User: The target is a putative lipoprotein from Bacillales: MEVEEHYINVQKRIGDEAYYEDINVITDREQVQKVKQIINKIEWKIGVKLKMDRPADYRFTFQYTNPEVKEHERLYEIWLNPYKDRLQLIIDSESKYAIADKINSAELFEILTGEKLSDQ

The starting nanobody, numbered sequentially along its chain, is: EVQLLESGGGLVQPGGSLRLSCAASGRTFSDYSIGWFRQAPGKGREFVATIYSYNGRTYYGDSVKGRFTISRDNSKNTAYLQMNSLRAEDTAVYYCAADELFAFVPTSEEVYDYWGQGTQVTVSS

This is the structural model for those sequences.
């Protein structure tokens, strides 16, 4: 079987509206695998369409390094909690959401942004 | 997991007052925003009030603004709903609900995963 490699594009919200700036591209295999591991082990809940009071603080996608591989792009949306120690994630196209614990939140945020969650 | 238990319901005359309590057990109460919803017979659940965990910000349904006050005491793991100037239309089963409200609009029941069993409030002469 062929293993298809991914990279990760990361965006950050600019201002109060849903405008986003590309802030990082993660191509390191070990870091991409760590993000996948976190995503696979957090508990996803299937919810009804949820109303949010603001656009996501960050967004990211997995993209194939091989442009000939076609897959539905899945957008992960992230909000920081007020204490800046946990992340909420939503996959809107699948009506799924999760709240990561403090350890997974800190690790995920640092891989995606290069910054510590506690410094925010 | 958090477990919620409402108390303080009962029978009261119009114009009277009642205070409901929502006692939480299990995980850390201070992480949860607390909401109150009510359900009259034959009707859906109606949003009453929410108090946020992180800043104490409160939201009220239009039908209770100015009459009801939501509060919390994190040292007692308890939220309260002070209901003043009660009317017959306030008659319902009152439910407390809890969640970590990062960015959810707090008035929708779908954002709350944890619910109490409810306490009856009856306003009648």
């Amino acid at each position: 079987m062929e293993v298809e490699e991914h990279y990760i594009n990361v965006q950050k919200r600019i201002g109060d509206e849903a405008y986003y700036e590309d802030i990082n591209v993660i191509t390191d295999r070990e870091q991409v695998q760590k993000v996948k591991q976190i995503i696979n082990k957090i508990e996803w809940k299937i919810g009804v369409k949820l109303k949010m009071d603001r656009p996501a603080d960050y967004r990211f996608t997995f993209q194939y390094t091989n442009p000939e591989v076609k897959e539905h792009e899945r957008l992960y949306e992230i909000w920081l909690n007020p204490y800046k120690d946990r992340l909420q994630l939503i996959i809107d196209s699948e009506s799924k959401y999760a709240i990561a614990d403090k350890i997974n939140s800190a690790e995920l945020f640092e891989i995606l942004t290069g910054e510590k969650l506690s410094d925010q | 997991e958090v477990q919620l238990l409402e108390s303080g319901g009962g029978l009261v005359q119009p114009g009277g007052s009642l205070r409901l309590s929502c006692a939480a057990s299990g995980r850390t109460f201070s992480d949860y925003s607390i909401g109150w919803f009510r359900q009259a017979p034959g009707k859906g659940r109606e949003f009453v009030a929410t108090i946020y965990s992180y800043n104490g910000r409160t939201y009220y349904g239009d039908s209770v603004k100015g009459r009801f006050t939501i509060s919390r005491d994190n040292s007692k793991n308890t939220a309260y709903l002070q209901m003043n100037s009660l009317r017959a239309e306030d008659t319902a089963v009152y439910y407390c609900a809890a969640d970590e409200l990062f960015a959810f609009v707090p008035t929708s029941e779908e954002v709350y995963d944890y619910w109490g069993q409810g306490t009856q409030v009856t306003v009648s002469s």

Advisor: Every structure and effect on binding described here comes from computation, not from experiment.

User: How would changing the binder's phenylalanine 102 to isoleucine affect the interaction?

Advisor: It is predicted to weaken it, so the starting design stays. Phe102, in CDR3, rests against the target's Leu80, Asn81, Arg86, Leu87, Gln88 and Ile99. The mutant has no reliable pose, perhaps because a smaller, branched side chain cannot cover that broad patch.

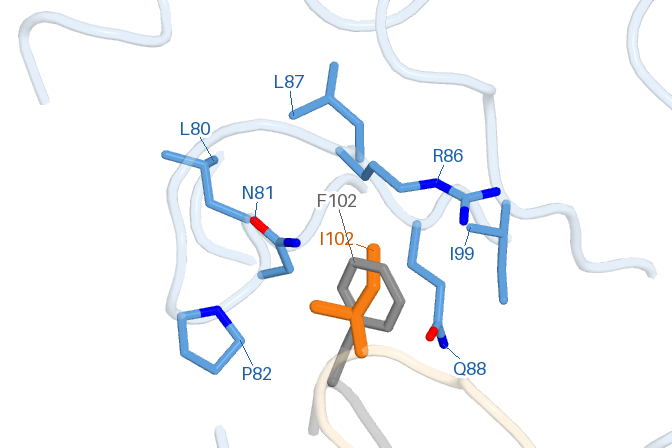
Phenylalanine 102 to isoleucine, with the old side chain gray, the new one orange, and target residues including Leu80, Gln88 and Ile99 blue. Each close-up shows one of several predicted models, with close polar atoms joined by dashes; only those that persist from model to model count as bonds in the text.

User: Do serine 53 to methionine, phenylalanine 104 to aspartate and valine 105 to methionine make a weaker binder?

Advisor: Yes, far weaker in the prediction, and they are dropped. Ser53 in CDR2 only grazes the target's Tyr83. In CDR3, Phe104 lies against target Leu50, Met52, Gln88 and Tyr97, while Val105 pairs its backbone with target Lys51. The mutant cannot be placed reliably. A charge on that largely nonpolar patch may be costly, though no edit is isolated.

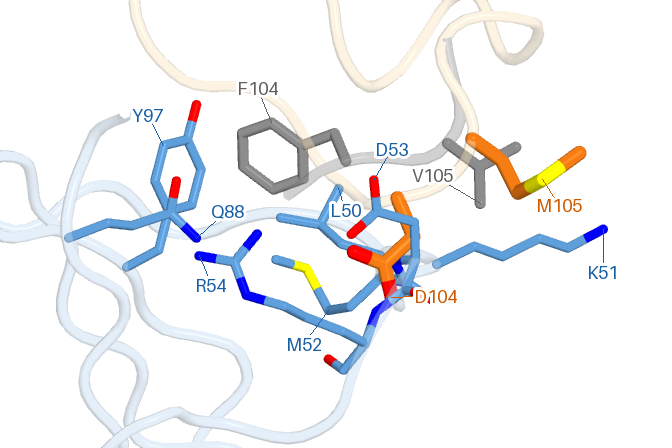
Phenylalanine 104 to aspartate and valine 105 to methionine, overlaid on the earlier pose near target Leu50, Lys51 and Met52.

User: Does a mutant with tyrosine 54 to glutamate, valine 105 to asparagine and serine 108 to aspartate outperform the best design so far?

Advisor: No, it is predicted to underperform by a wide margin. The binder's Tyr54 lies against target Pro82 and Tyr83, while its Ser108 has no lasting contact. No dependable pose emerges, possibly because polar replacements sacrifice the packing of Tyr54 and Val105.

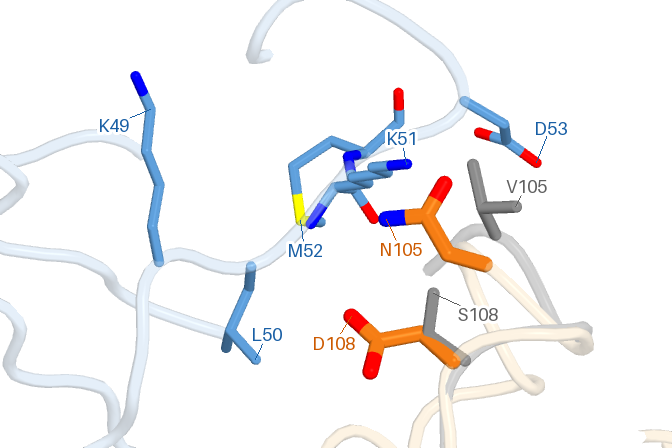
Valine 105 to asparagine and serine 108 to aspartate, overlaid on the earlier pose near target Lys49, Lys51 and Asp53.

User: What would valine 105 to tyrosine, serine 108 to tryptophan and tyrosine 114 to glutamate do to binding?

Advisor: They are expected to weaken it greatly. Of these CDR3 residues, only Val105 touches the target steadily, at Lys51 and Asp53. The added rings might crowd the loop, but the mutant's placement is too uncertain to tell.

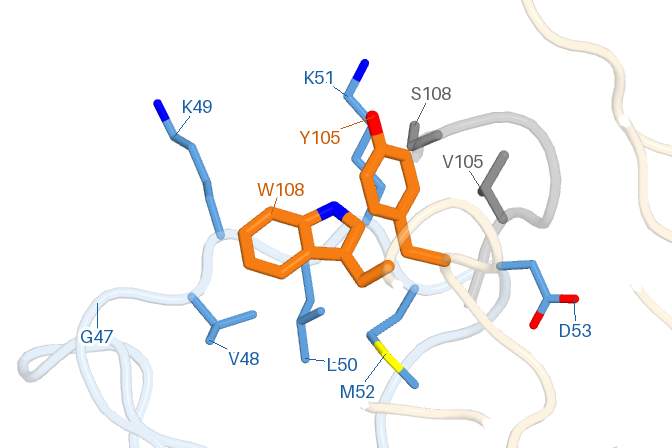
Valine 105 to tyrosine and serine 108 to tryptophan, beside target Val48, Lys51 and Asp53.

User: Does alanine 103 to lysine weaken the binder?

Advisor: Yes, predicted binding falls sharply. Ala103 in CDR3 forms a backbone hydrogen bond with target Asp53 and nestles against Arg54 and Trp79. The mutant finds no convincing pose, plausibly because lysine brings a positive charge next to that arginine.

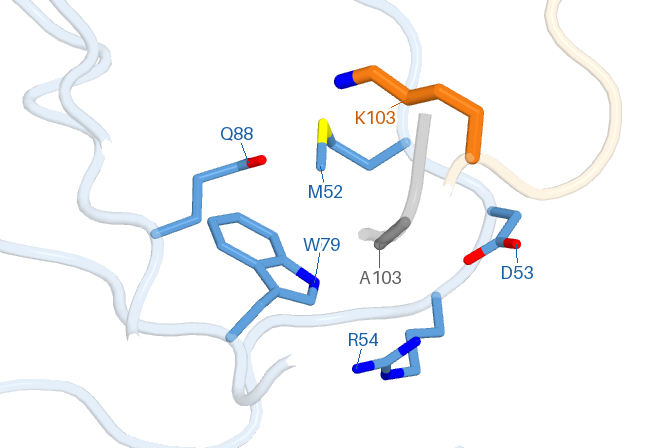
Alanine 103 to lysine, overlaid on the earlier pose near target Asp53, Arg54 and Trp79.

User: Is it correct that phenylalanine 102 to tyrosine beats the best design so far?

Advisor: No, its computed binding is weaker. The ring remains, but the pose becomes uncertain. The extra hydroxyl may fit poorly where Phe102 meets target Leu80, Leu87 and Ile99.

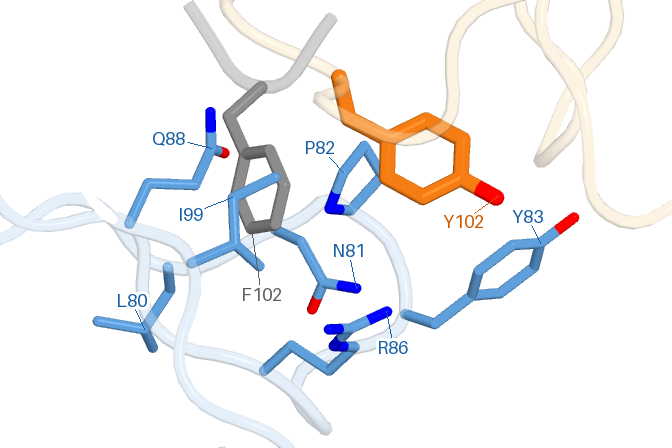
Phenylalanine 102 to tyrosine, among target Leu80, Asn81, Arg86 and Ile99.

User: How would valine 105 to alanine change the interaction?

Advisor: It would weaken it, according to the prediction, and leave the pose unresolved. Alanine can still form a backbone hydrogen bond, so valine's packing against target Lys51 and Asp53 probably helps in this design.

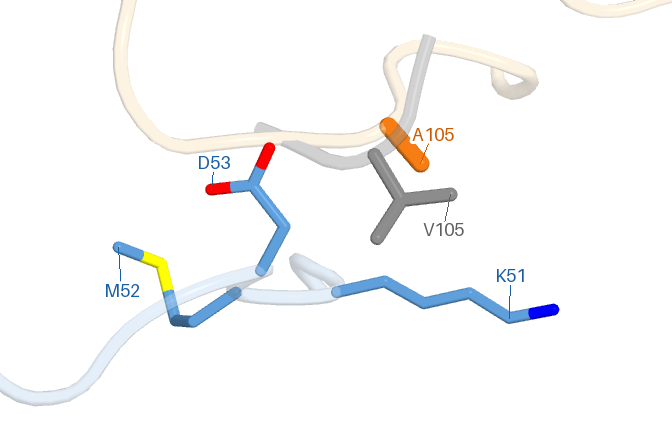
Valine 105 to alanine, beside target Lys51, Met52 and Asp53.

User: Is binding weaker with phenylalanine 104 to leucine, valine 105 to tyrosine and aspartate 113 to tyrosine?

Advisor: Yes, it is modelled as weaker, and the starting design remains the best design so far. The edits remove the charge behind Asp113's salt bridge to target Lys45 and reshape the side chains facing target Leu50 through Asp53. Either could matter, and there is no trustworthy pose to consult.

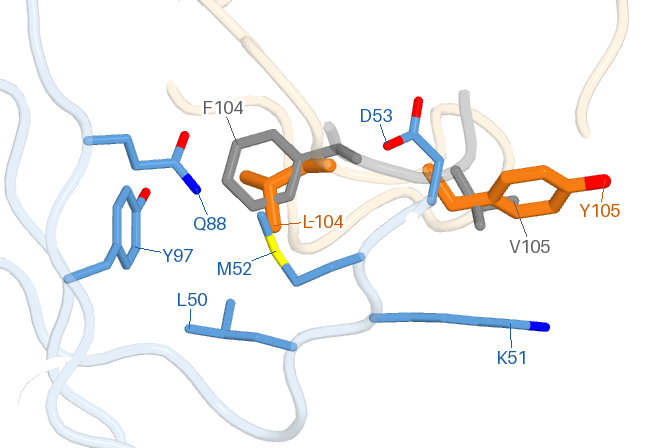
Phenylalanine 104 to leucine and valine 105 to tyrosine, near target Leu50, Lys51, Met52 and Tyr97.

User: Does the alanine 103 to phenylalanine mutant outperform the best design so far?

Advisor: Yes, it is predicted to bind better, and the edit is carried forward. Phe103 keeps alanine's contacts with target Asp53, Arg54 and Trp79 and also reaches Pro82. An uncharged ring likely suits the flat faces of arginine and tryptophan.

Nearby, binder Leu101 gains packing against target Leu50 and Tyr97. Binder Phe102 gains a backbone hydrogen bond to target Gln88 but leaves Leu80 and Leu87, and binder Glu100 loses its salt bridge to target Arg86.

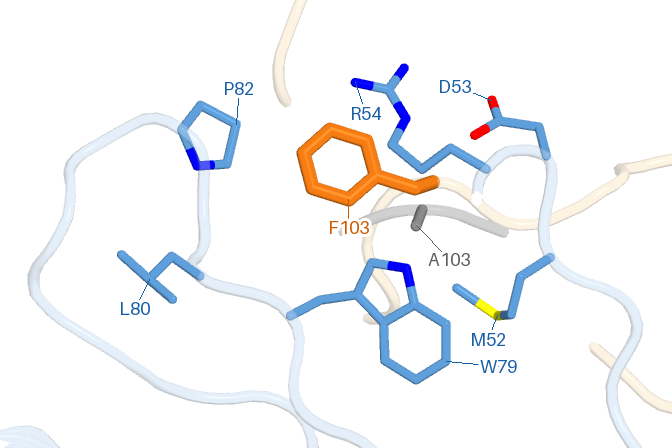
Alanine 103 to phenylalanine, beside target Arg54, Trp79 and Pro82.

User: How would aspartate 31 to glutamate, aspartate 99 to serine and aspartate 113 to glutamine alter binding?

Advisor: They are predicted to strengthen it greatly, and all are kept. Positions 31 in CDR1 and 99 in CDR3 have no stable target contact before or after. Position 113 trades a salt bridge with target Lys45 and a hydrogen bond to Tyr97 for packing against that tyrosine. Binder Glu100 now packs against and hydrogen bonds to the same tyrosine, and Phe103 reaches target Asn81. Shedding negative charges may let CDR3 settle better, but no single edit can be credited.

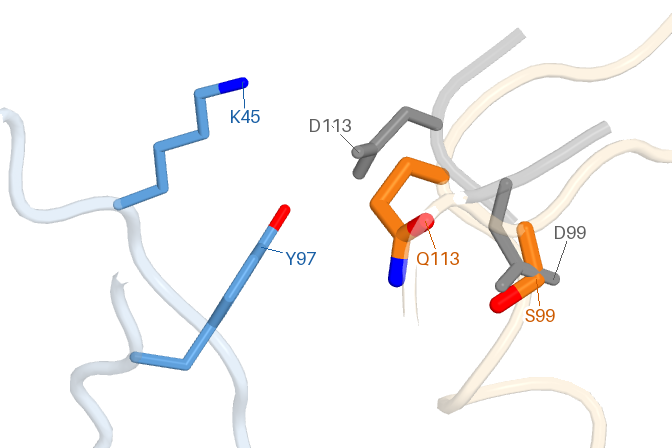
Aspartate 113 to glutamine and aspartate 99 to serine, with target Lys45 and Tyr97.

User: Do phenylalanine 104 to asparagine, valine 105 to glutamine and glutamate 110 to tryptophan make this binder weaker?

Advisor: Yes, much weaker as computed, so they are discarded. By now Phe104 only brushes target Lys51 through Asp53, and Glu110 skims Val48 through Leu50, while Val105 retains its backbone bond and packing. The mutant has no settled pose, leaving the cause unclear.

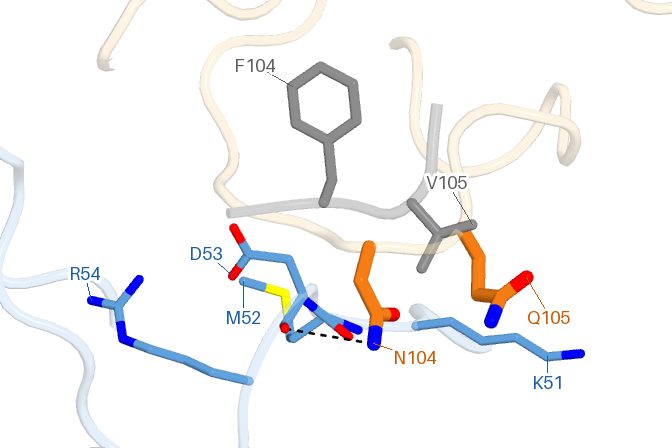
Valine 105 to glutamine and phenylalanine 104 to asparagine, near target Lys51, Met52 and Asp53.

User: Is it fair to say that leucine 101 to isoleucine, phenylalanine 104 to isoleucine and valine 105 to alanine improve on the best design so far?

Advisor: No, predicted binding is far worse. Ile101 keeps target Tyr97 but exchanges Leu50 and Gln88 for Met52 and Ile99. Ile104 settles against target Met52, and Ala105 holds its backbone bond to target Lys51 but loses Asp53. Binder Glu100 also loses its hold on target Tyr97, suggesting that even conservative swaps can disturb neighbors in this loop.

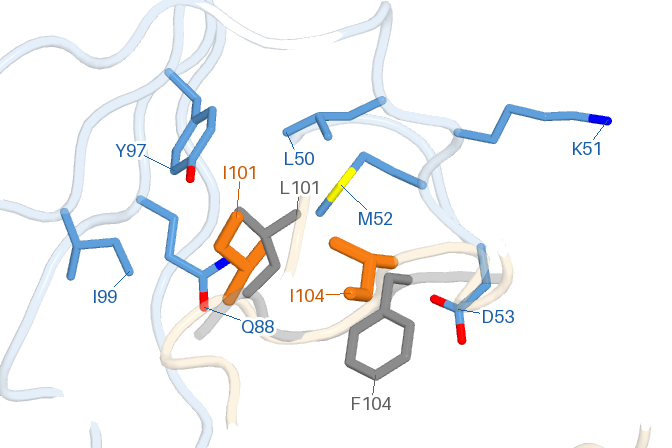
Leucine 101 to isoleucine and phenylalanine 104 to isoleucine, among target Leu50, Met52, Tyr97 and Ile99.

User: What effect would glutamate 100 to aspartate, phenylalanine 103 to leucine and glutamine 113 to histidine have?

Advisor: They are expected to weaken binding severely. Beforehand, Glu100 forms a salt bridge with target Lys45, and both it and Gln113 touch target Tyr97. Afterward, no pose is well defined. A shorter acid may fall out of reach, and leucine may cover less of target Arg54 and Trp79.

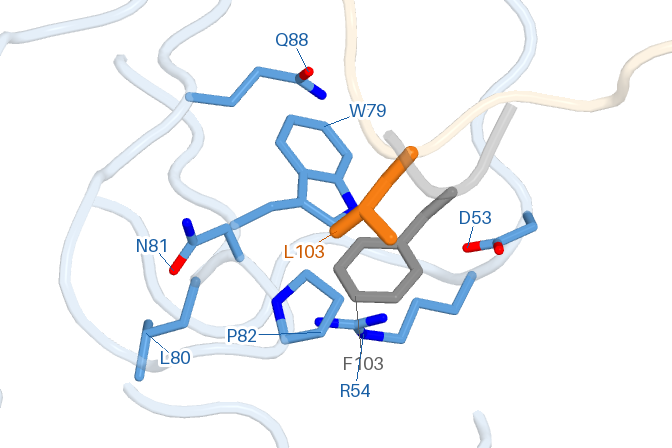
Phenylalanine 103 to leucine, beside target Arg54, Trp79 and Pro82.

User: Does glutamate 100 to leucine make a weaker binder?

Advisor: Yes, far weaker by prediction, so this mutant is set aside. Leu100 gives up the bonds to target Lys45 and Tyr97 and only grazes Ile99, probably too little compensation. Elsewhere, binder Glu110 gains packing with target Val48 and binder Gln113 a hydrogen bond to target Tyr97, while binder Phe103 and Ser108 lose target Asn81 and Lys51, respectively.

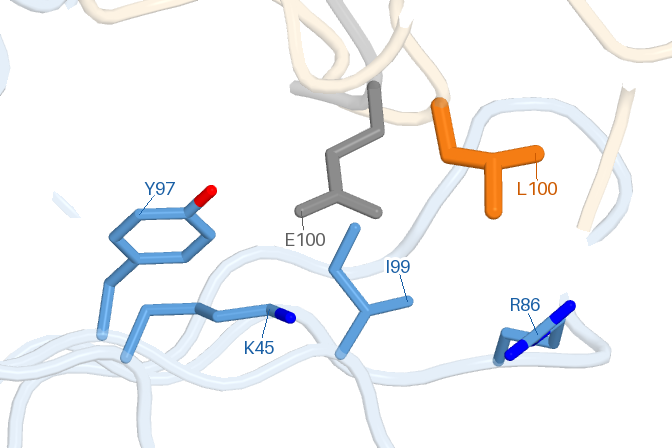
Glutamate 100 to leucine, with target Lys45, Arg86, Tyr97 and Ile99.

User: Does combining glutamate 100 to leucine, phenylalanine 104 to alanine and valine 105 to serine outperform the best design so far?

Advisor: Yes, it is predicted to bind better, and the edits are kept. The pose shifts, and Leu100 now lies against target Arg86 and Ile99. Binder Glu31 gains salt bridges to target Arg86 and Lys102, and binder Ser53 a backbone hydrogen bond to target Tyr83.

Ala104 and Ser105 touch the target only lightly, and the backbone bond to Lys51 is gone. Binder Phe102, Phe103 and Ser108 also lose packing against target Gln88, Asn81 and Lys51, respectively. Since leucine alone does poorly, the smaller residues at 104 and 105 may permit a pose that suits it.

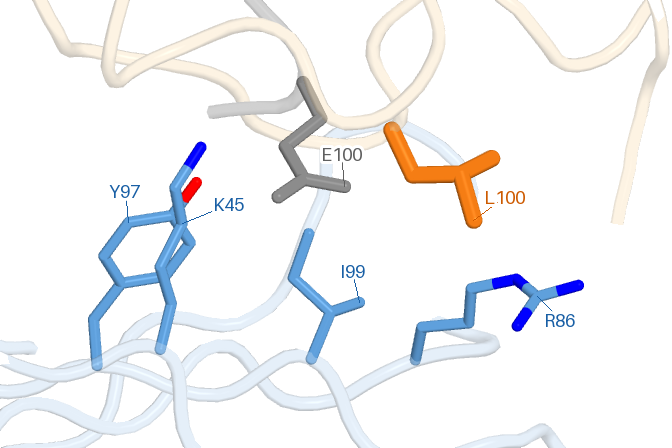
Glutamate 100 to leucine, near target Lys45, Arg86, Tyr97 and Ile99.

User: Which design is best overall?

Advisor: That last mutant, which has a confidently modelled interface and is predicted to bind far better than the start: EVQLLESGGGLVQPGGSLRLSCAASGRTFSEYSIGWFRQAPGKGREFVATIYSYNGRTYYGDSVKGRFTISRDNSKNTAYLQMNSLRAEDTAVYYCAASLLFFASPTSEEVYQYWGQGTQVTVSS

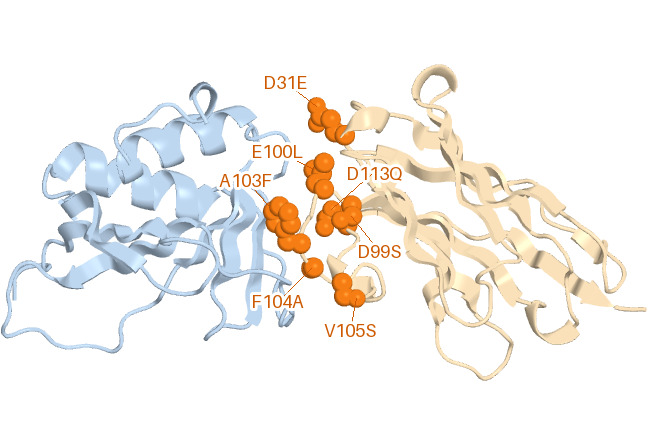
The whole final complex, with the target pale blue, the binder pale orange and side chains that differ from the start as orange spheres.

User: What does this target want from a binder?

Advisor: The predictions favor a hydrophobic stretch in CDR3. Binder Leu101 covers target Leu50, Tyr97 and Ile99, and Phe102 meets target Asn81 through Tyr83. An aromatic ring at 103 lies against target Arg54, Trp79 and Pro82 while its backbone pairs with Asp53.

Around that core, they favor an acid at 31 facing target Arg86 and Lys102, serine and tyrosine at 53 and 54 beside target Tyr83, and a neutral polar side chain at 113 near target Tyr97. Binder Glu110 and Tyr112 add backbone hydrogen bonds with target Lys45.

Positions 100, 104 and 105 appear coupled. Glutamate works with phenylalanine and valine, while leucine does better still with alanine and serine. The predictions argue against leucine at 100 or alanine at 105 as lone edits, lysine at 103, and isoleucine or tyrosine at 102, at least in the designs where each is tried.